An exposed β-strand edge poses a chemical problem for a binder: its backbone offers hydrogen bonds, but water satisfies these too, so a partner must also suit the greasy and charged side chains nearby. The target here is the tRNA threonylcarbamoyladenosine biosynthesis protein TsaE from unclassified Pelagibacteraceae, possibly one domain of it, and the binder is an 87-residue minibinder. All structures and binding effects are computed, and none is measured experimentally.

Target sequence: MPIATKSSKIDISKEIITQKIAEKIASKVSKNTTLLFYGNIGVGKTTFIRYLINYLQTKNGLETTEIPSPTFNIINEYEINSLIVRHFDLYRIKDKKELNNLGINENLEDYARLIEWPEILGKNIESTFKLKFEYDEKLENRYLIISNNIDFDFNEFEKI

Starting design: NLDALFELALEAVEFFPEVFAGKSREDSLSGDLEADAPGGRRLRLSLEMEPNENGNYDVRVELTLIRPDGVTISMIWEWENEPPDDQ

Predicted starting complex, target first:
């Protein structure tokens, strides 16, 4: 059996599927976690992140909050007991000097990073999971492709 | 069930060297199979094999579960494989 690169491709056209996947990934989020979110505007990245962060809040006995896209302010921070979650949107970042001012690569042992539009970080950034959102050719169905050793159980997703 | 179908898909992939018997090393191979599954579901197994610049093949296997409501969930495996012997 050769060593294969594994990935999962999931039809997320129904929002409940997006929610269930986000909650499963949330259960794996801890300090030093990095999630990279790829895909065009409006494809569902921020909706996914909202489900993920709200799940973490609920599981930790907190009330849920609004989770807006930080497109203009670049970063939003959420304190979930001893875990700090930082939600970045790098769409407007033009050069790497601006990245240094954000501290995006500093003190990673203290927080988790959820990063939209990560392309300016380059190909070599370490990540826990890479999540790519895309529409099909007809723009009728929406898919999520998850890489980097995520282990999805078909039986679990059959029950959604 | 799904675990058993996944193992069958992997076994089918292991037989692909025999499918290449007598074919050119530059030939591509692709194909799908669909089967009915309990509860109105369907399973699709897709294989693509493309020659690469190393003289080997890039192999992609996709196993898709299709729910009655049309939702799909796929597992995808990709690797590089040497061509079979010409025997």
């Amino acid at each position: 059996m050769p060593i294969a690169t594994k990935s999962s491709k999931i039809d997320i056209s129904k929002e409940i599927i997006t929610q269930k996947i986000a909650e499963k990934i949330a259960s794996k989020v801890s300090k030093n976690t990095t999630l990279l979110f790829y895909g065009n505007i409006g494809v569902g990245k921020t909706t996914f992140i909202r489900y993920l962060i709200n799940y973490l809040q609920t599981k930790n006995g907190l009330e849920t909050t609004e989770i807006p896209s930080p497109t203009f302010n670049i970063i939003n921070e959420y304190e979930i007991n001893s875990l700090i979650v930082r939600h970045f949107d790098l769409y407007r970042i033009k050069d790497k000097k601006e990245l240094n001012n954000l501290g995006i690569n500093e003190n990673l042992e203290d927080y988790a990073r959820l990063i939209e539009w990560p392309e300016i970080l380059g190909k070599n950034i370490e990540s826990t999971f890479k999540l790519k959102f895309e529409y099909d050719e007809k723009l009728e169905n929406r898919y999520l492709i998850i890489s980097n050793n995520i282990d999805f159980d078909f039986n679990e997703f059959e029950k959604i | 069930n799904l675990d058993a179908l996944f193992e069958l898909a992997l076994e089918a992939v292991e037989f692909f060297p025999e499918v290449f018997a007598g074919k050119s090393r530059e030939d591509s191979l692709s194909g799908d199979l669909e089967a009915d599954a309990p509860g109105g579901r369907r399973l699709r197994l897709s294989l693509e094999m493309e020659p690469n610049e190393n003289g080997n093949y890039d192999v992609r296997v996709e196993l898709t579960l299709i729910r009655p409501d049309g939702v799909t969930i796929s597992m995808i495996w990709e690797w590089e494989n040497e061509p079979p012997d010409d025997q």

The binder's fourth strand pairs with the target's strand from T5 to D11, through backbone hydrogen bonds from binder T72, S74, I76 and E78. Alongside lie the target's N-terminal residues M1 to A4, its aromatic F154 and F157, and its charged K14 and E158. Mutations always refer to the binder, and each candidate is built on and compared with the best design so far.

## Candidate 1

R67N replaces a third-strand arginine that hydrogen bonds to the backbone of target I160, close to target K14. W79H replaces a tryptophan lying against target P2 and A4.

The candidate is predicted to bind far worse, and no reliable complex emerges. Both side chains shrink, plausibly costing reach at one end of the interface and nonpolar surface at the other.

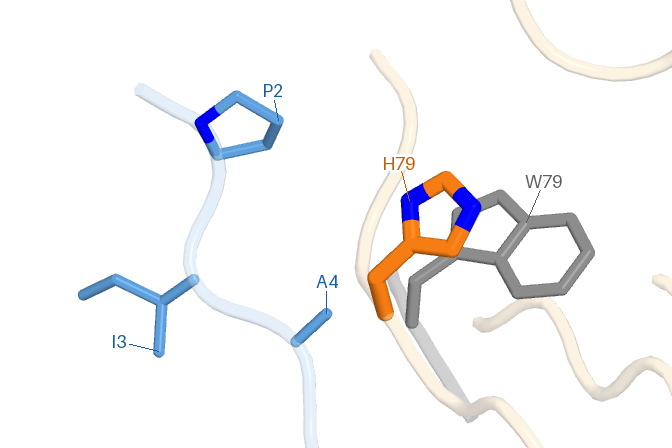
W79H beside target P2, I3 and A4, with the old side chain in gray, the new one in orange and target residues in blue. Throughout, dashed lines are the polar contacts of just the one model drawn; some don't hold up in repeat predictions, and the text doesn't count them.

## Candidate 2

D3E and P17I alter the first helix, where neither original residue makes a lasting contact with the target.

The pair is expected to enhance affinity and is carried forward. Neither new residue engages the target, but binder R67 and V71 now meet target F157, while binder R41 packs less against target E158. Removing a proline may steady the helix, though the contacts do not establish a cause.

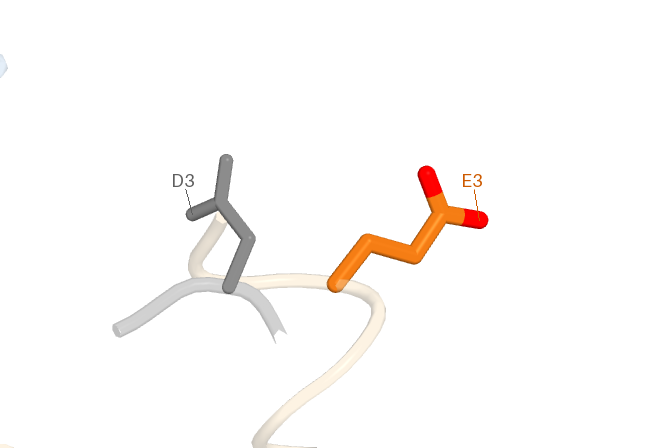
D3E, with the old binder laid onto the new pose and no target residue near enough to draw.

## Candidate 3

L5E removes a helix leucine that touches target F154. W77Q and W79Y replace fourth-strand tryptophans, the first lying against target A4 and K6, the second against target P2 and A4.

This candidate ranks lower. Binder E5 makes no contact, Q77 retains only target K6, and Y79 only target A4. Smaller or more polar side chains probably leave nonpolar target surface uncovered.

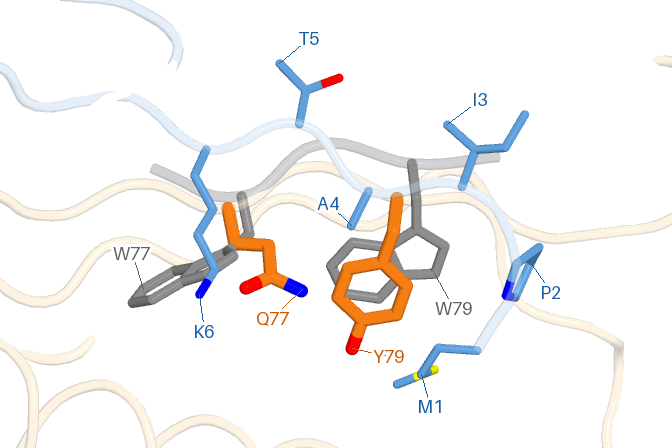
W79Y and W77Q along target residues M1 to K6.

## Candidate 4

I73L changes a residue nestled among target I10, F152, F154 and F157. W79I removes the indole ring from target P2 and A4.

Together they are predicted to weaken binding. Binder L73 loses target F152, I79 loses target P2, and W77 leaves target A4. New hydrogen bonds from binder E80 and E82 to the backbone of target I3 and M1, respectively, apparently do not compensate. Hydrophobic character alone seems insufficient, so shape and size probably matter.

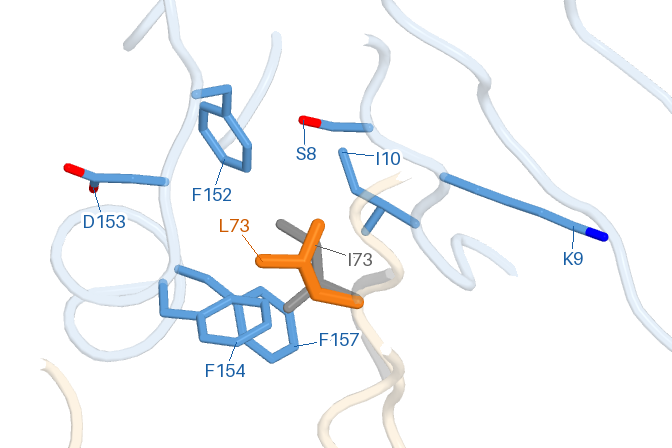
I73L among target I10, F152, F154 and F157.

## Candidate 5

L10K puts a charge in place of a helix leucine touching target M1. I73V trims a carbon from the side chain contacting target I10, F152, F154 and F157.

The mutations are expected to reduce affinity. Binder K10 does not hold target M1, V73 falls short of target F152, and R67 loses target F157. Either mutation could be responsible, since each gives up nonpolar contact.

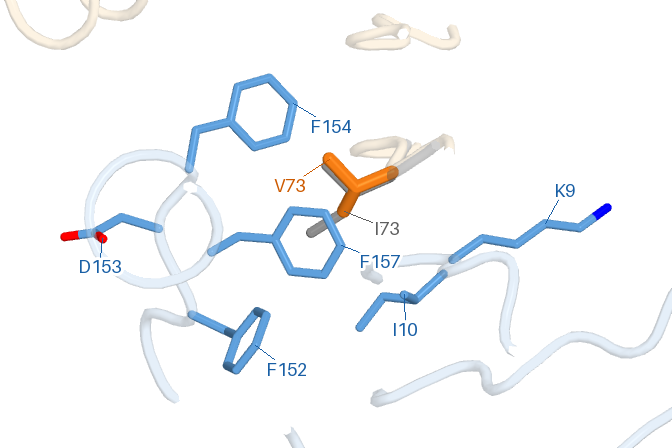
I73V near target I10, F152, F154 and F157.

## Candidate 6

F15P replaces a first-helix residue with no regular target contact. V71I enlarges a fourth-strand valine that touches target K14, I17 and F157.

This design is predicted to bind better and becomes the best design so far. Binder I71 contacts target D11, K14 and F157, R41 again packs against target E158, and P15 stays off the target. Isoleucine keeps the β-branching that suits a strand and may fill the space more fully, but its effect is not isolated from the proline's.

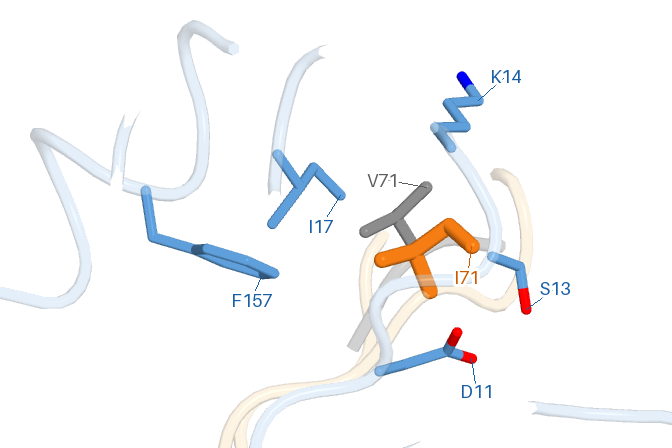
V71I beside target D11, K14, I17 and F157.

## Candidate 7

L65D charges a third-strand position touching target F154. R67F replaces the arginine that rests against target F157 and hydrogen bonds to its backbone, and T72Y changes a residue whose backbone pairs with target D11.

The candidate ranks far lower and yields no dependable binding arrangement. A carboxylate beside an aromatic patch is likely costly, and phenylalanine cannot donate arginine's side-chain hydrogen bond. The individual effects cannot be separated.

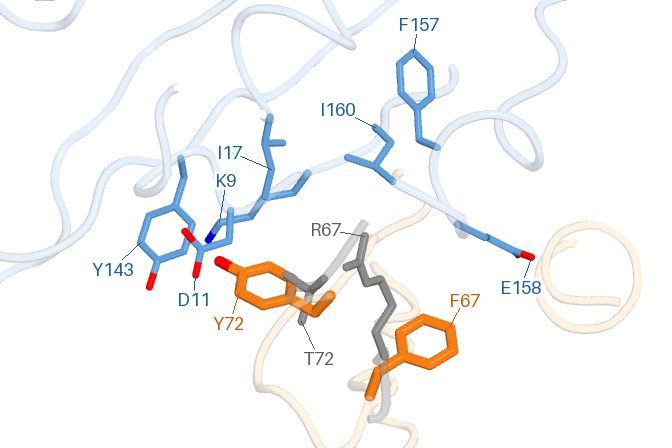
T72Y and R67F near target K9, D11, F157 and I160.

## Candidate 8

F6N removes a helix ring contacting target M1, P2 and A4. I71D replaces the isoleucine against target D11, K14 and F157, and E78R reverses the charge of a residue paired through its backbone with target T5.

Binding is predicted to weaken sharply, and the binder cannot be placed with confidence. Two nonpolar side chains become polar, and aspartate at binder position 71 may both pair poorly as a strand residue and repel target D11.

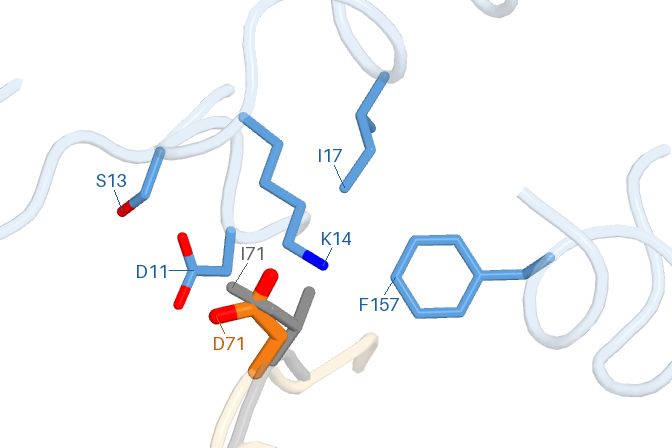
I71D near target D11, K14 and F157, with the variant laid onto the earlier design's pose.

## Candidate 9

R41L removes a second-strand salt bridge to target E158. L65M changes the leucine against target F154, and S74G strips the side chain from a residue paired with target K9.

The combination is expected to reduce affinity greatly. Binder L41 no longer engages the target, M65 touches target E158 instead of F154, and some first-helix contacts with target M1 and P2 disappear. Binder G74 keeps the backbone hydrogen bond, but glycine's flexibility may destabilize the strand and add to the cost of the lost salt bridge.

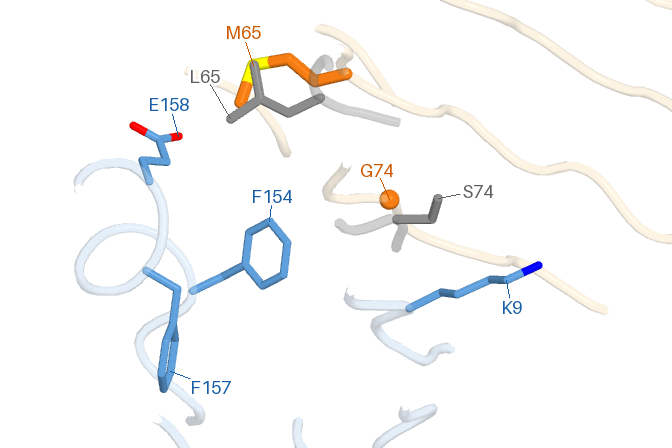
S74G and L65M with target K9, F154, F157 and E158.

## Candidate 10

G31I and E82L change residues in the first and fourth strands that lack persistent target contacts. M75R replaces a methionine lying against target S8 and F154.

These mutations are predicted to strengthen binding, and all three are retained. Binder R75 still touches target F154 and adds hydrogen bonds to target S8 and the backbone of target F152. Binder L82 covers target M1 and P2, while I31 remains away from the target. Helix contacts also shift, with binder E7 forming a salt bridge to target K6 and binder E14 and I17 meeting target M1.

Arginine plausibly suits this spot because its aliphatic stem can lie on a ring while its tip reaches polar groups. Leucine likewise matches the nonpolar N-terminal side chains, so the gain may be shared.

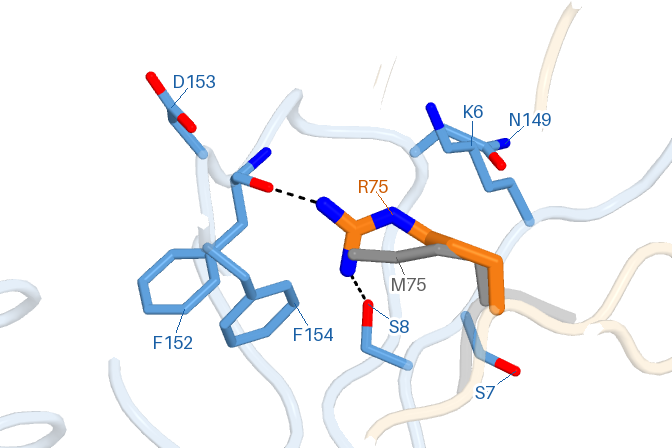
M75R near target S8, F152 and F154.

## Candidate 11

A21L in the first helix and S46Q in the second strand enlarge residues that do not engage the target.

Predicted binding is essentially unchanged, and neither is kept. The new side chains also stay clear of the target, and binder L82 loses its contact with target M1 at no evident cost.

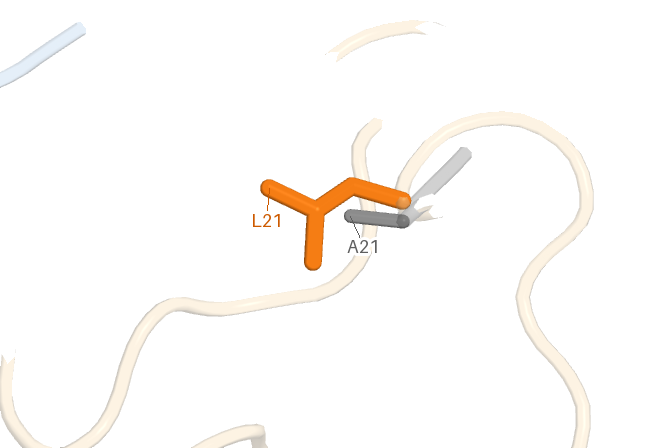
A21L, with no target residue close enough to show.

## Candidate 12

I73L alters the residue against target F154 and F157. R75W replaces the arginine that touches target F154 and hydrogen bonds to target S8 and F152. W79I removes a tryptophan that now covers target M1, P2 and A4 and hydrogen bonds to the P2 backbone.

The candidate is predicted to bind worse. Binder L73 adds target I10 and F152, but W75 keeps only target F154 and I79 merely grazes the N-terminal segment. Helix contacts with target M1 also lapse. The lost hydrogen bonds and N-terminal coverage probably outweigh any extra packing.

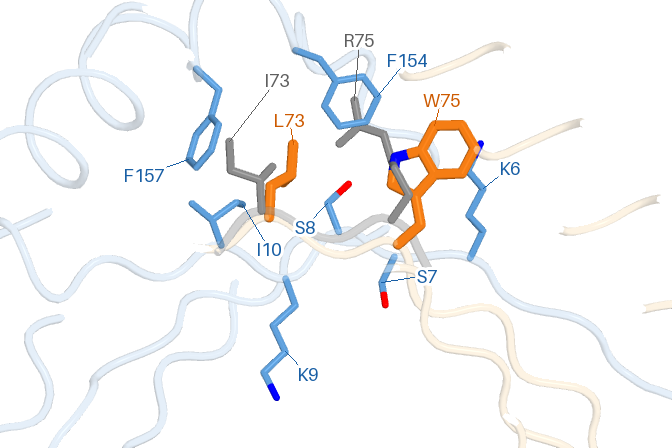
I73L and R75W near target S8, I10, F154 and F157.

## Candidate 13

D27E and G39E fall in loops, and V59T in the third strand. None of the original residues holds a target contact.

The design ranks lower. Binder E39 only brushes target K159, and the other two stay apart from the target. Binder E7 loses target K6, and binder I17 and E18 lose target M1. The cause is unclear, though replacing a loop glycine or a strand valine could disturb the binder's fold.

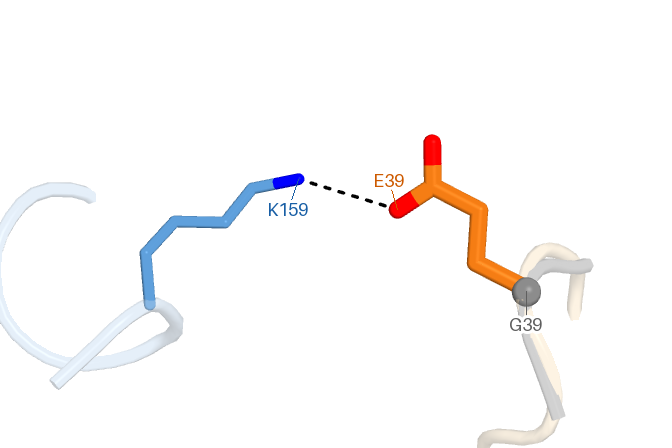
G39E next to target K159.

## Candidate 14

L8A in the first helix joins L33V and E34V in the first strand, all at positions without sustained target contact.

The candidate ranks about level with the best design so far and is not adopted. No contacts are gained or lost, consistent with these positions contributing little to the interface.

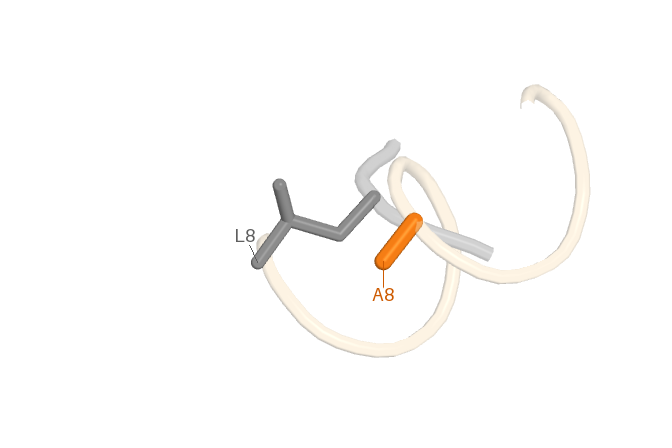
L8A, too far from the target for any of its residues to be drawn.

## Candidate 15

E14V changes a helix residue touching target M1, and L82V shortens the leucine over target M1 and P2.

No appreciable change in affinity is expected, so the pair is left behind. Binder V82 keeps both partners, while V14 scarcely reaches target M1. The salt bridge from binder E7 to target K6 and the hydrogen bond from binder E18 to target M1 vanish, suggesting that both are dispensable.

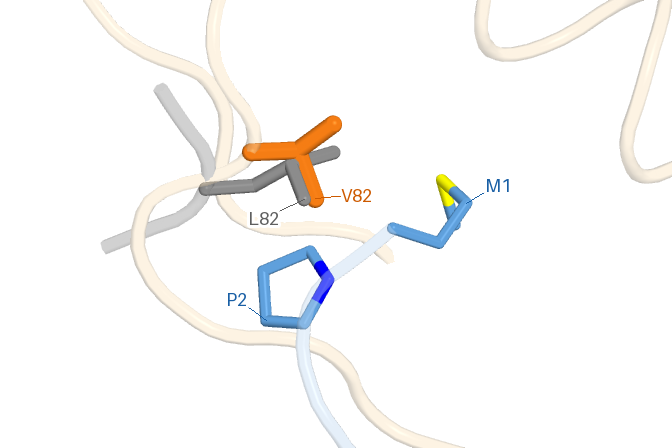
L82V against target M1 and P2.

## Candidate 16

E14A shortens the glutamate beside target M1. G22K and E50T alter first-helix and second-strand positions that do not contact the target.

This candidate is predicted to bind about as well and is not carried forward. Binder A14 makes only marginal contact with target M1, and K22 and T50 make none. As with valine, the result suggests that position 14 matters little.

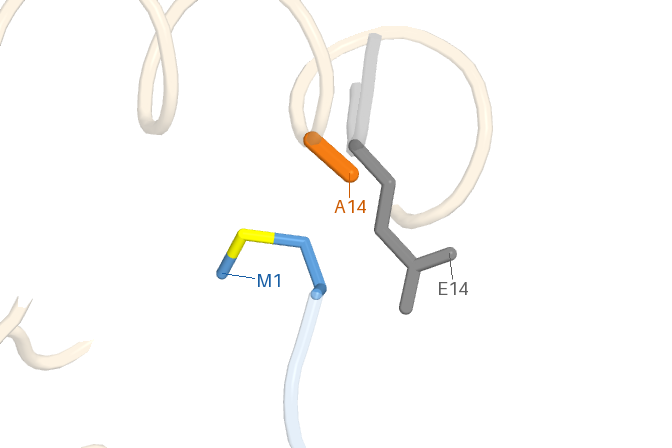
E14A beside target M1.

## Candidate 17

D69F removes a loop salt bridge to target K14. I71L reshapes the side chain against target D11, K14 and I17, and E78Q neutralizes a residue paired with target T5.

A large reduction in affinity is expected. Binder F69 finds no partner, L71 shifts to target I10, I17 and F157, and Q78 keeps its backbone bond. Binder R41 loses its salt bridge to target E158 and R67 its hydrogen bond to target I160. Disruption of this polar network is a likely cause, which a new salt bridge from binder E62 to target K9 does not offset.

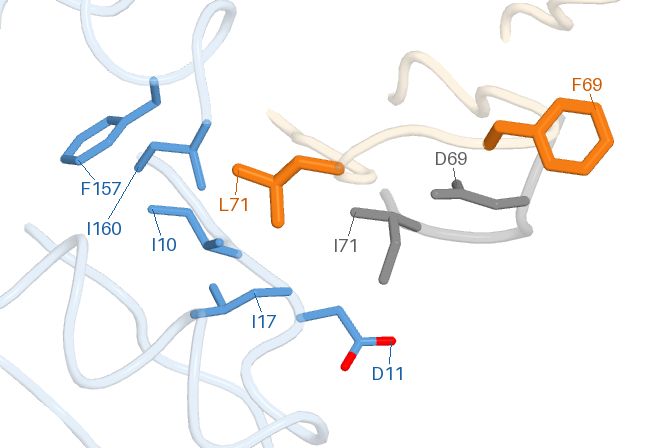
I71L and D69F near target I10, D11, I17 and F157, with the old binder laid onto the new pose.

## Candidate 18

I73L changes the residue against target F154 and F157, and W77F reduces the ring touching target A4. W79I replaces the tryptophan spanning target M1, P2 and A4.

The set is predicted to weaken binding. Binder L73 adds target I10, F77 contacts target K6 instead of A4, and I79 hardly meets the N-terminal segment. Binder E80 again pairs with the backbone of target I3. Lost indole coverage is a plausible cause, but W79I and I73L always occur together, so their effects remain entangled.

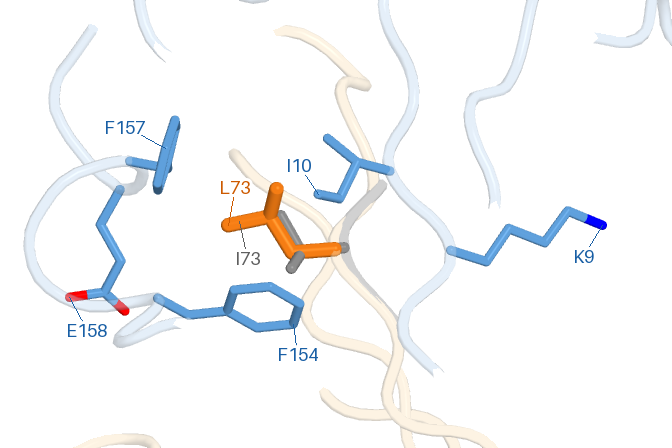
I73L with target I10, F154 and F157.

## The best design and what the target favors

Candidate 10 is the best design overall. It carries D3E, F15P, P17I, G31I, V71I, M75R and E82L, ranks far higher than the starting design, and has a confidently predicted interface.

Final design: NLEALFELALEAVEPFIEVFAGKSREDSLSIDLEADAPGGRRLRLSLEMEPNENGNYDVRVELTLIRPDGITISRIWEWENLPPDDQ

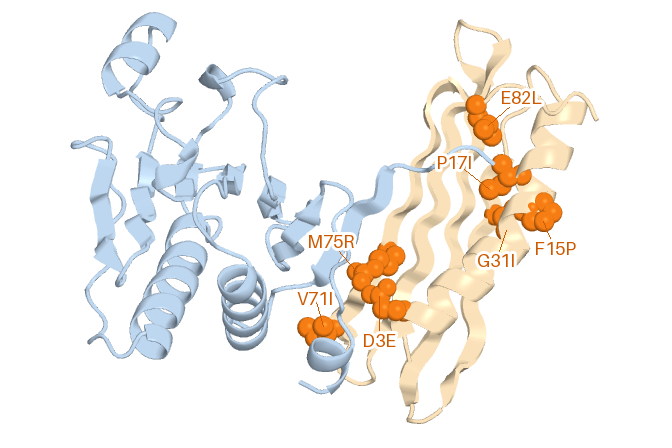
The final complex, with the target in pale blue, the binder in pale orange and side chains that differ from the start as orange spheres.

The predictions favor an intact strand pairing through binder positions 72, 74, 76 and 78, supported by closely fitting side chains. Isoleucine is preferred at binder position 71, by target D11, K14 and I17, and at 73, against target F154 and F157. Arginine at binder position 75 combines contact with target F154 and hydrogen bonds to target S8 and F152. The target's N-terminal segment favors tryptophans at binder positions 77 and 79, with leucine or valine at 82.

At the opposite end, the predictions favor keeping binder R41 for target E158, D69 for target K14, and R67 for the backbone of target I160, with leucine at binder position 65. They disfavor replacing these polar residues with nonpolar ones, shrinking the tryptophans, placing aspartate at 65 or 71, and putting glycine in the pairing strand. Because every candidate combines mutations, these preferences are inferences about individual positions, with the most repeated support for keeping binder I73 and W79.